# Nanobody replacements against heat shock protein 15

The target is heat shock protein 15 from an Oceanospirillaceae bacterium.

Target sequence: MGNKLGKTSDDKVRLDKWLWAARFFRTRALAKQAIEGGKVHYQGAKGKCSRVVELDAQMTIRQGFEEKTIVVEGLSASRRGAPEAALMYTETAASEKARTDLVAGRKAMGQTSISEGRPTKKQRRDQTRFEQNQL

Starting nanobody, numbered sequentially rather than by an antibody scheme: QVQLQESGGGLVQAGGSLRLSCVASGRTDSIADMVWFRQAPGKERKFVAAIARRLIIYAESVKGRFTISRDNAKNTVHLQMNSLKPEDTAVYYCHSKLRGTSDQYWGKGTQVTVSS

The two are predicted to dock like this:
Amino acid sequence: MGNKLGKTSDDKVRLDKWLWAARFFRTRALAKQAIEGGKVHYQGAKGKCSRVVELDAQMTIRQGFEEKTIVVEGLSASRRGAPEAALMYTETAASEKARTDLVAGRKAMGQTSISEGRPTKKQRRDQTRFEQNQL
Amino acid sequence: QVQLQESGGGLVQAGGSLRLSCVASGRTDSIADMVWFRQAPGKERKFVAAIARRLIIYAESVKGRFTISRDNAKNTVHLQMNSLKPEDTAVYYCHSKLRGTSDQYWGKGTQVTVSS
């Protein structure tokens, strides 16, 4: 908790730290790898780890087989529980619809993960739970 | 600076209801969210419910029984707690975080006791 860091002009949250604090990635190293691997776009451009995150900015984040477009609602340097992290952003309506349609399409076709990198049963439950907690 | 004060706690029988309030004062225009936590004796502080500009979120254990709401005119957040259980017994804390900084503020807590 950064209560003693009350200086507002110098409080900056880098993209890799923001993604970690918002719980898009389990570690900061994974957030950095995703940014460098082109899985994160910030305001339409490939993200950079050193990018300072701005309120109301739009970003697109790919996590495994899912992609979310979100608007930044909060800036935190601290990683807390999943419910609090979900307050840091709002998924766009278009992004939510696209993900819902994709999931419905997979069920209709009986699609499952094909590669051996497929999510485990626990990983799928955690992903679903995270999405429901955004409500 | 922001100051938070909880009220509305008390003793109630199982199945009963209580309404908690958290009043914010000071620089309330900078508040990003308002969160209720609770802490039972000897346990970690746990998330209960949160309200932000566009989102309301509940812990699974309270969904359907608790309702969080906001009265912006009074800078107050309420937690309506229905169908209370002995397991809901705890000190309930209000918490807020300022927009654009790491600053966080806690109230002093209000005791809720649910007798069986």

Every structure and every effect on binding described here is computed, not measured.

## A50->S

Problem: What happens when A50->S adds a hydroxyl to the binder's CDR2?

Solution: Computed binding goes down, so the starting design stays. A50 rests against target L87, and the serine variant cannot be placed reliably. A polar group may be unwelcome beside that leucine.

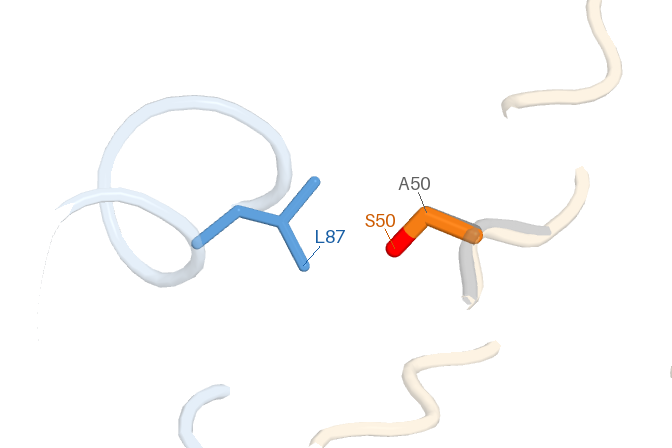
A50->S near target L87, with the old side chain gray, the new one orange and target residues blue. The close-ups each come from a single predicted structure, whose polar contacts are dashed; some don't hold up in repeat predictions, and the text doesn't count them.

## A32->L, R54->Y and Q104->E

Problem: How does the binder fare with A32->L in CDR1, R54->Y in CDR2 and Q104->E in CDR3?

Solution: It is predicted to bind more tightly and becomes the best design so far. L32 reaches target E73 and G74, where alanine has no steady contact. Y54 trades a salt bridge to target E73 for packing, while binder R99 pairs with E73 in the shifted pose. E104 turns a hydrogen bond with target R80 into a salt bridge. This variant alone cannot divide the credit.

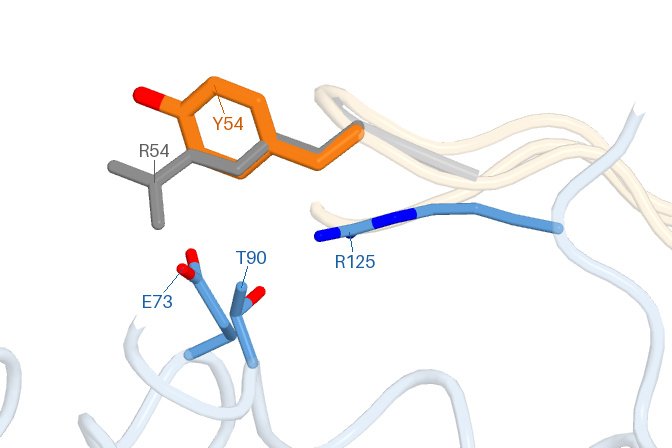
R54->Y with target E73, T90 and R125.

## I57->L

Problem: Does moving a side-chain branch in CDR2, through I57->L, matter?

Solution: Computed binding is about unchanged, and I57 stays. The pose shifts, but both isomers lie against target P83, which apparently accepts either shape.

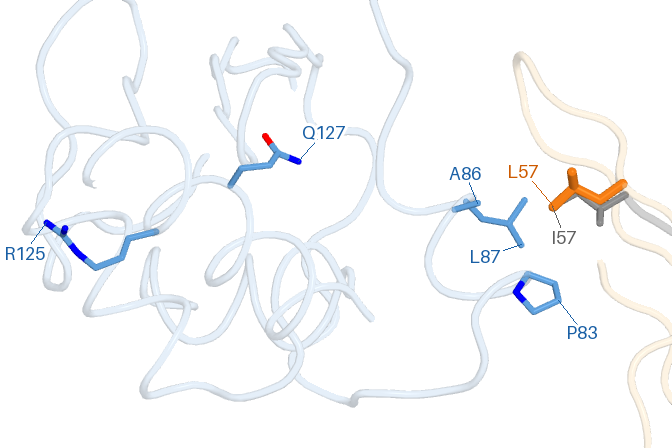
I57->L with target P83, A86 and L87.

## L55->I

Problem: What about the opposite swap nearby in the binder's CDR2, L55->I?

Solution: This replacement is predicted to strengthen binding and is kept. Leucine contacts target A86, L87 and R125, whereas isoleucine only grazes L87. Reduced contact does not explain the gain, though the accompanying shift may seat the binder better.

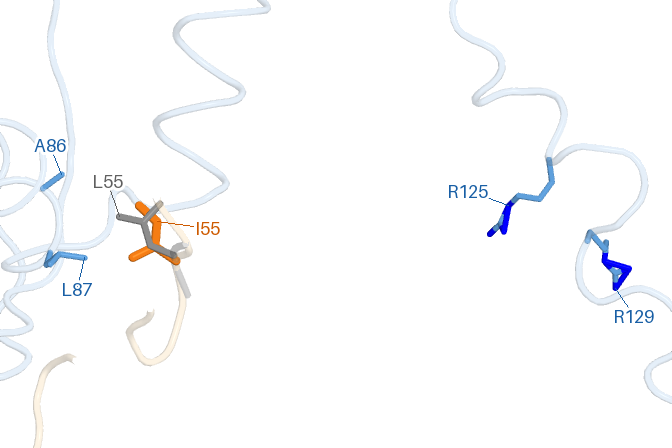
Binder L55->I with target A86, L87 and R125.

## Y54->L, G100->L and S102->T

Problem: What follows from combining Y54->L in CDR2 with G100->L and S102->T in CDR3?

Solution: The variant is predicted to bind more weakly and is dropped. L54 keeps tyrosine's contact with target T90 but loses E73. L100 settles against target L55, which glycine only brushes. T102 meets target L75, giving up serine's contact with D10 and hydrogen bond to the A77 backbone. Binder R99 also loses its backbone hydrogen bond to target L75. The new packing may not repay the lost bonds.

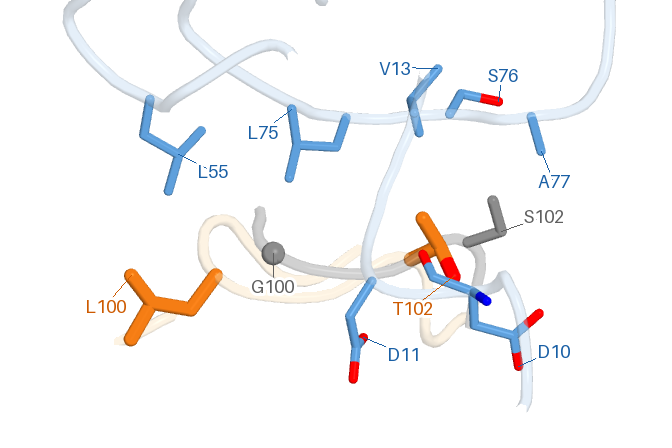
S102->T and G100->L with target D10, L55, L75 and A77.

## I57->W, R99->N and G100->H

Problem: How does the model respond to I57->W in CDR2 alongside R99->N and G100->H in CDR3?

Solution: Computed binding goes down sharply, no dependable pose emerges, and nothing is kept. In the best design so far, R99 forms salt bridges with target D56 and E73, lies against L55, and hydrogen-bonds to the backbones of E73 and L75. Short, neutral asparagine cannot make those bridges. Tryptophan might also crowd target P83 and L87, and histidine target D11, L55 and L75.

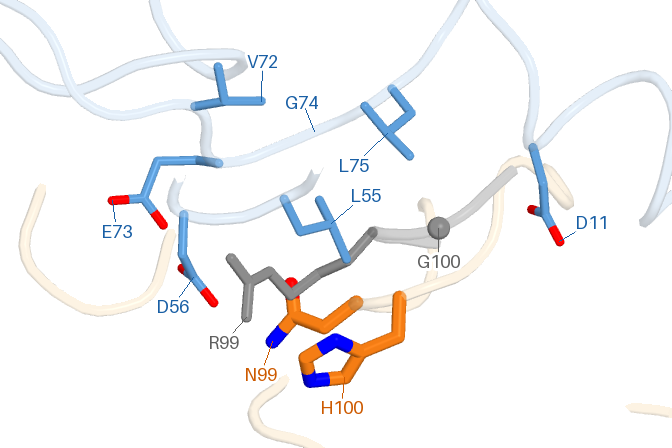
R99->N and G100->H with target D11, L55, D56 and E73.

## R99->Y

Problem: What does R99->Y in CDR3 do on its own?

Solution: It is predicted to weaken binding greatly, so R99 stays. The variant has no trustworthy pose, but the likely cause is that a neutral ring cannot replace a long, positive side chain between the target's acidic D56 and E73.

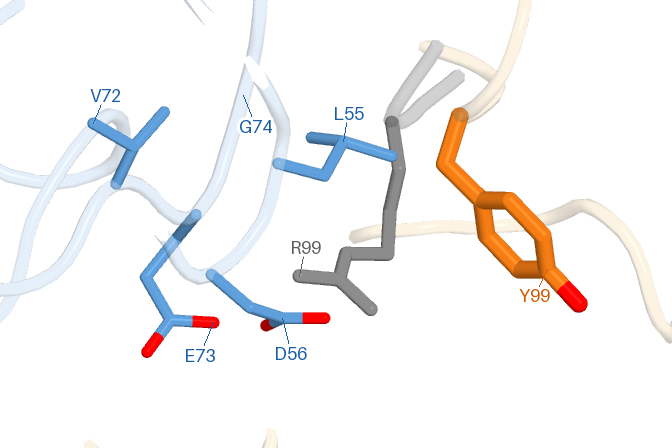
R99->Y with target L55, D56 and E73.

## E104->Q

Problem: What if E104->Q restores the original glutamine in CDR3?

Solution: The reversal is disfavored by the calculation, and E104 remains. Glutamine touches and hydrogen-bonds to target R80, but the salt bridge is gone. Since the two side chains are nearly the same size, charge probably makes the difference.

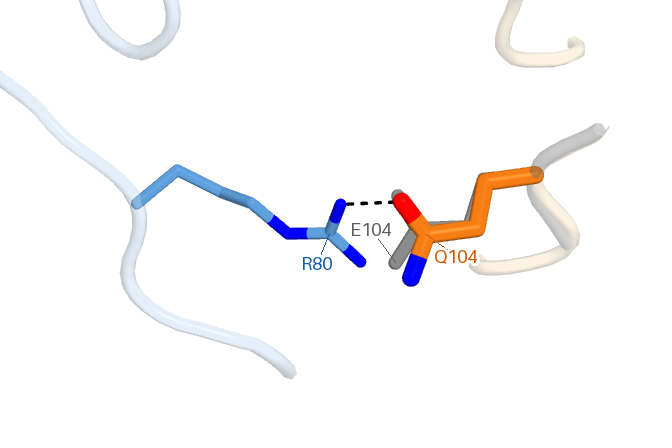
E104->Q with target R80.

## V35->T, A52->L and R99->S

Problem: Where do V35->T in CDR1, A52->L in CDR2 and R99->S in CDR3 lead?

Solution: By the model, this variant is far less likely to bind, and it is set aside without a reliable pose. V35 and A52 only skim target L87, while serine removes the charge that pairs with target D56 and E73. Losing R99 could suffice, though the other replacements may contribute.

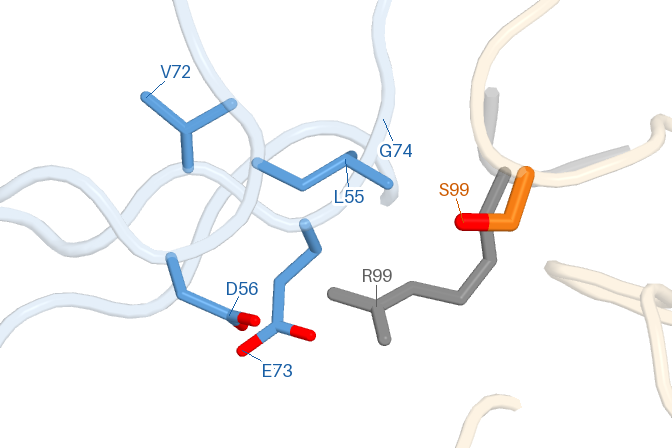
R99->S with target L55, D56 and E73.

## I55->Y

Problem: How does an aromatic ring, introduced by I55->Y, suit the binder's CDR2?

Solution: Computed binding falls steeply, so I55 is retained. Isoleucine hardly reaches target L87, yet with tyrosine the model finds no convincing placement. Light contact evidently need not mean room for a large ring.

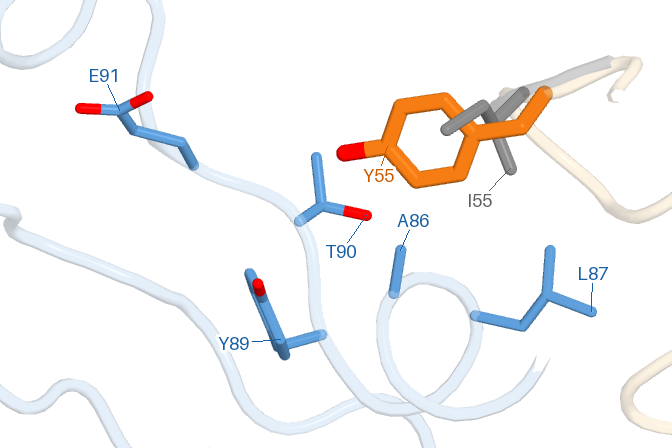
I55->Y with target A86, L87, Y89 and T90.

## D33->S

Problem: What comes of D33->S, which makes a CDR1 residue smaller and neutral?

Solution: The variant is predicted to bind much more tightly and becomes the best design so far. Both residues sit against target L87, but serine plausibly avoids the cost of burying a charge there. As the pose shifts, binder K97 gains a hydrogen bond to the target's L75 backbone, and the backbones of G100 and S102 bond to target D11, although S102 leaves target D10.

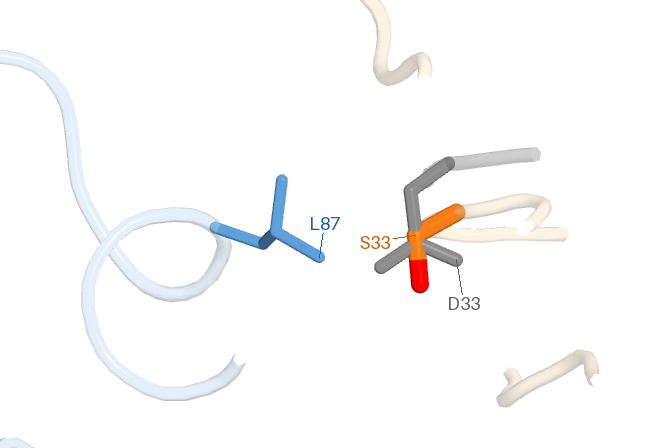
D33->S with target L87.

## K97->Q, R99->M and T101->L

Problem: How does CDR3 take K97->Q, R99->M and T101->L together?

Solution: The calculation strongly disfavors them, and none is kept. K97 bonds to the target's L75 backbone and touches S76, while T101 only brushes target D11 and L75. The variant's contacts are uncertain, but methionine offers length without charge, again suggesting that the R99 salt bridges matter.

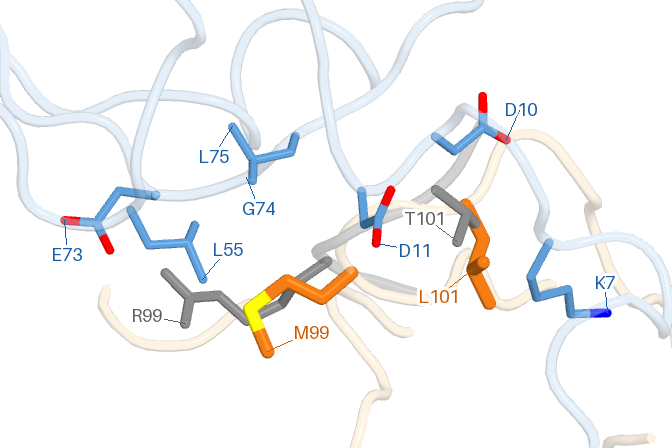
R99->M and T101->L with target D11, L55, E73 and L75.

## D29->A, I55->L and R99->Y

Problem: What is the effect of D29->A in CDR1, I55->L in CDR2 and R99->Y in CDR3?

Solution: Predicted binding is far weaker, with no settled pose, and the variant is discarded. D29 has no steady target partner. Leucine at binder position 55 and tyrosine at 99 have each lost a direct comparison, and the tyrosine probably does most of the harm.

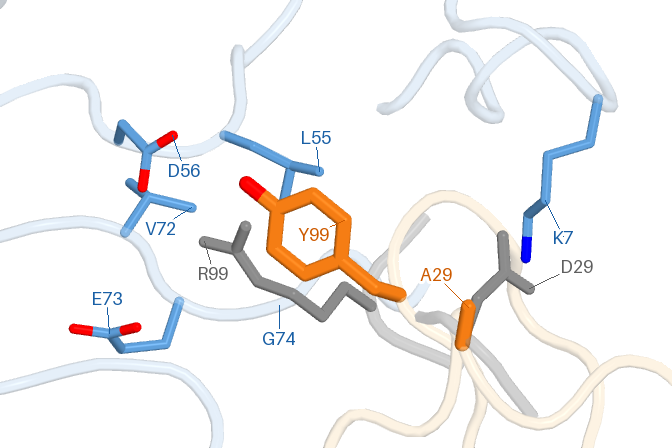
R99->Y and D29->A with target K7, D56 and E73.

## S30->D, V35->I and L98->Y

Problem: What do S30->D and V35->I in CDR1 do together with L98->Y in CDR3?

Solution: Computed binding goes up, and all three are carried forward. I35 presses against target L87, which the smaller valine scarcely reaches. D30 lightly touches the target's positive K7, while position 98 has no steady contact before or after. Binder T101 and E104 gain packing against target D11 and R80, respectively. Fuller packing around L87 is a plausible cause, but no replacement is isolated.

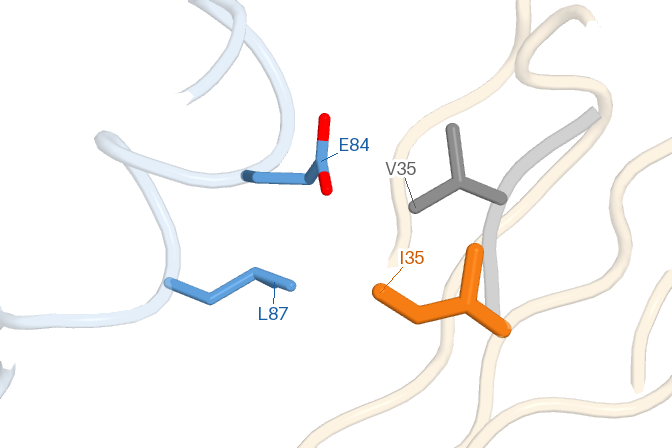
V35->I with target E84 and L87.

## D29->N, L32->F and I57->L

Problem: How do D29->N and L32->F in CDR1 combine with I57->L in CDR2?

Solution: They are predicted to weaken binding severely, yield no credible pose and are not adopted. D29 lacks a steady contact, and I57->L alone makes little difference in an earlier design. Suspicion therefore falls on phenylalanine, which may be too bulky where L32 meets target E73 and G74.

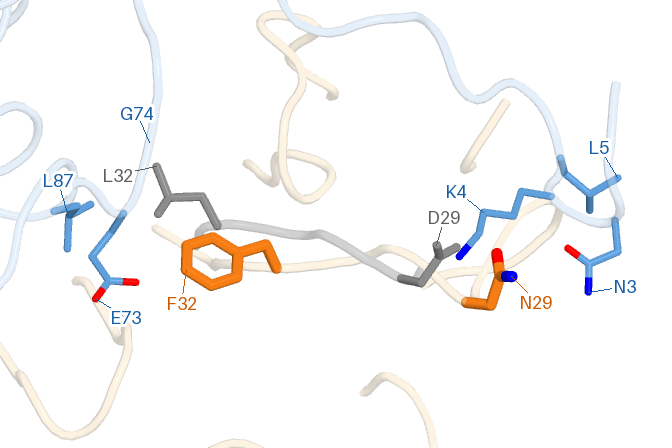
L32->F and D29->N with target K4, E73 and G74.

## What this target wants from a binder

The best design overall carries S30->D, A32->L, D33->S, V35->I, R54->Y, L55->I, L98->Y and Q104->E, and is predicted to bind far more tightly than the start.

Final sequence: QVQLQESGGGLVQAGGSLRLSCVASGRTDDILSMIWFRQAPGKERKFVAAIARYIIIYAESVKGRFTISRDNAKNTVHLQMNSLKPEDTAVYYCHSKYRGTSDEYWGKGTQVTVSS

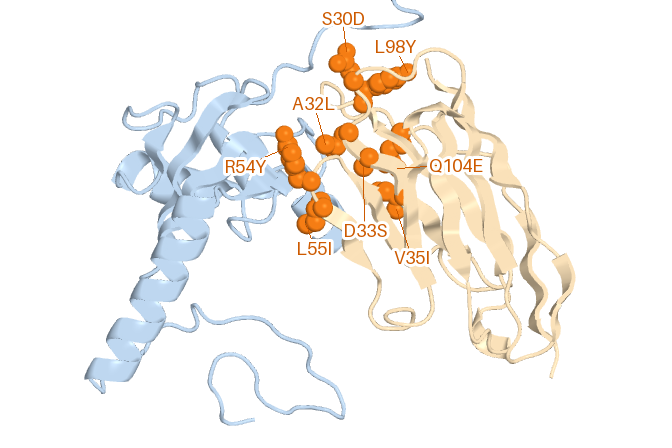
The final complex, with the target pale blue, the binder pale orange and side chains that differ from the start as orange spheres.

The predictions favor complementary charges: binder R99 between target D56 and E73, R53 also pairing with E73, and E104 against target R80. Hydrogen bonds from binder K97, R99, G100 and S102 fasten CDR3 to target D11 and the backbones of L75 and A77.

Around target P83 and L87, they favor nonpolar binder residues I35, F47, A50 and I57, with small, neutral serine at 33 and isoleucine at 55. Binder L32 and Y54 cover target E73, and framework F37 meets target E84.

The predictions argue against replacing R99, neutralizing E104, placing aspartate at 33 or serine at 50, and putting a large ring at binder position 55 or, less certainly, 32.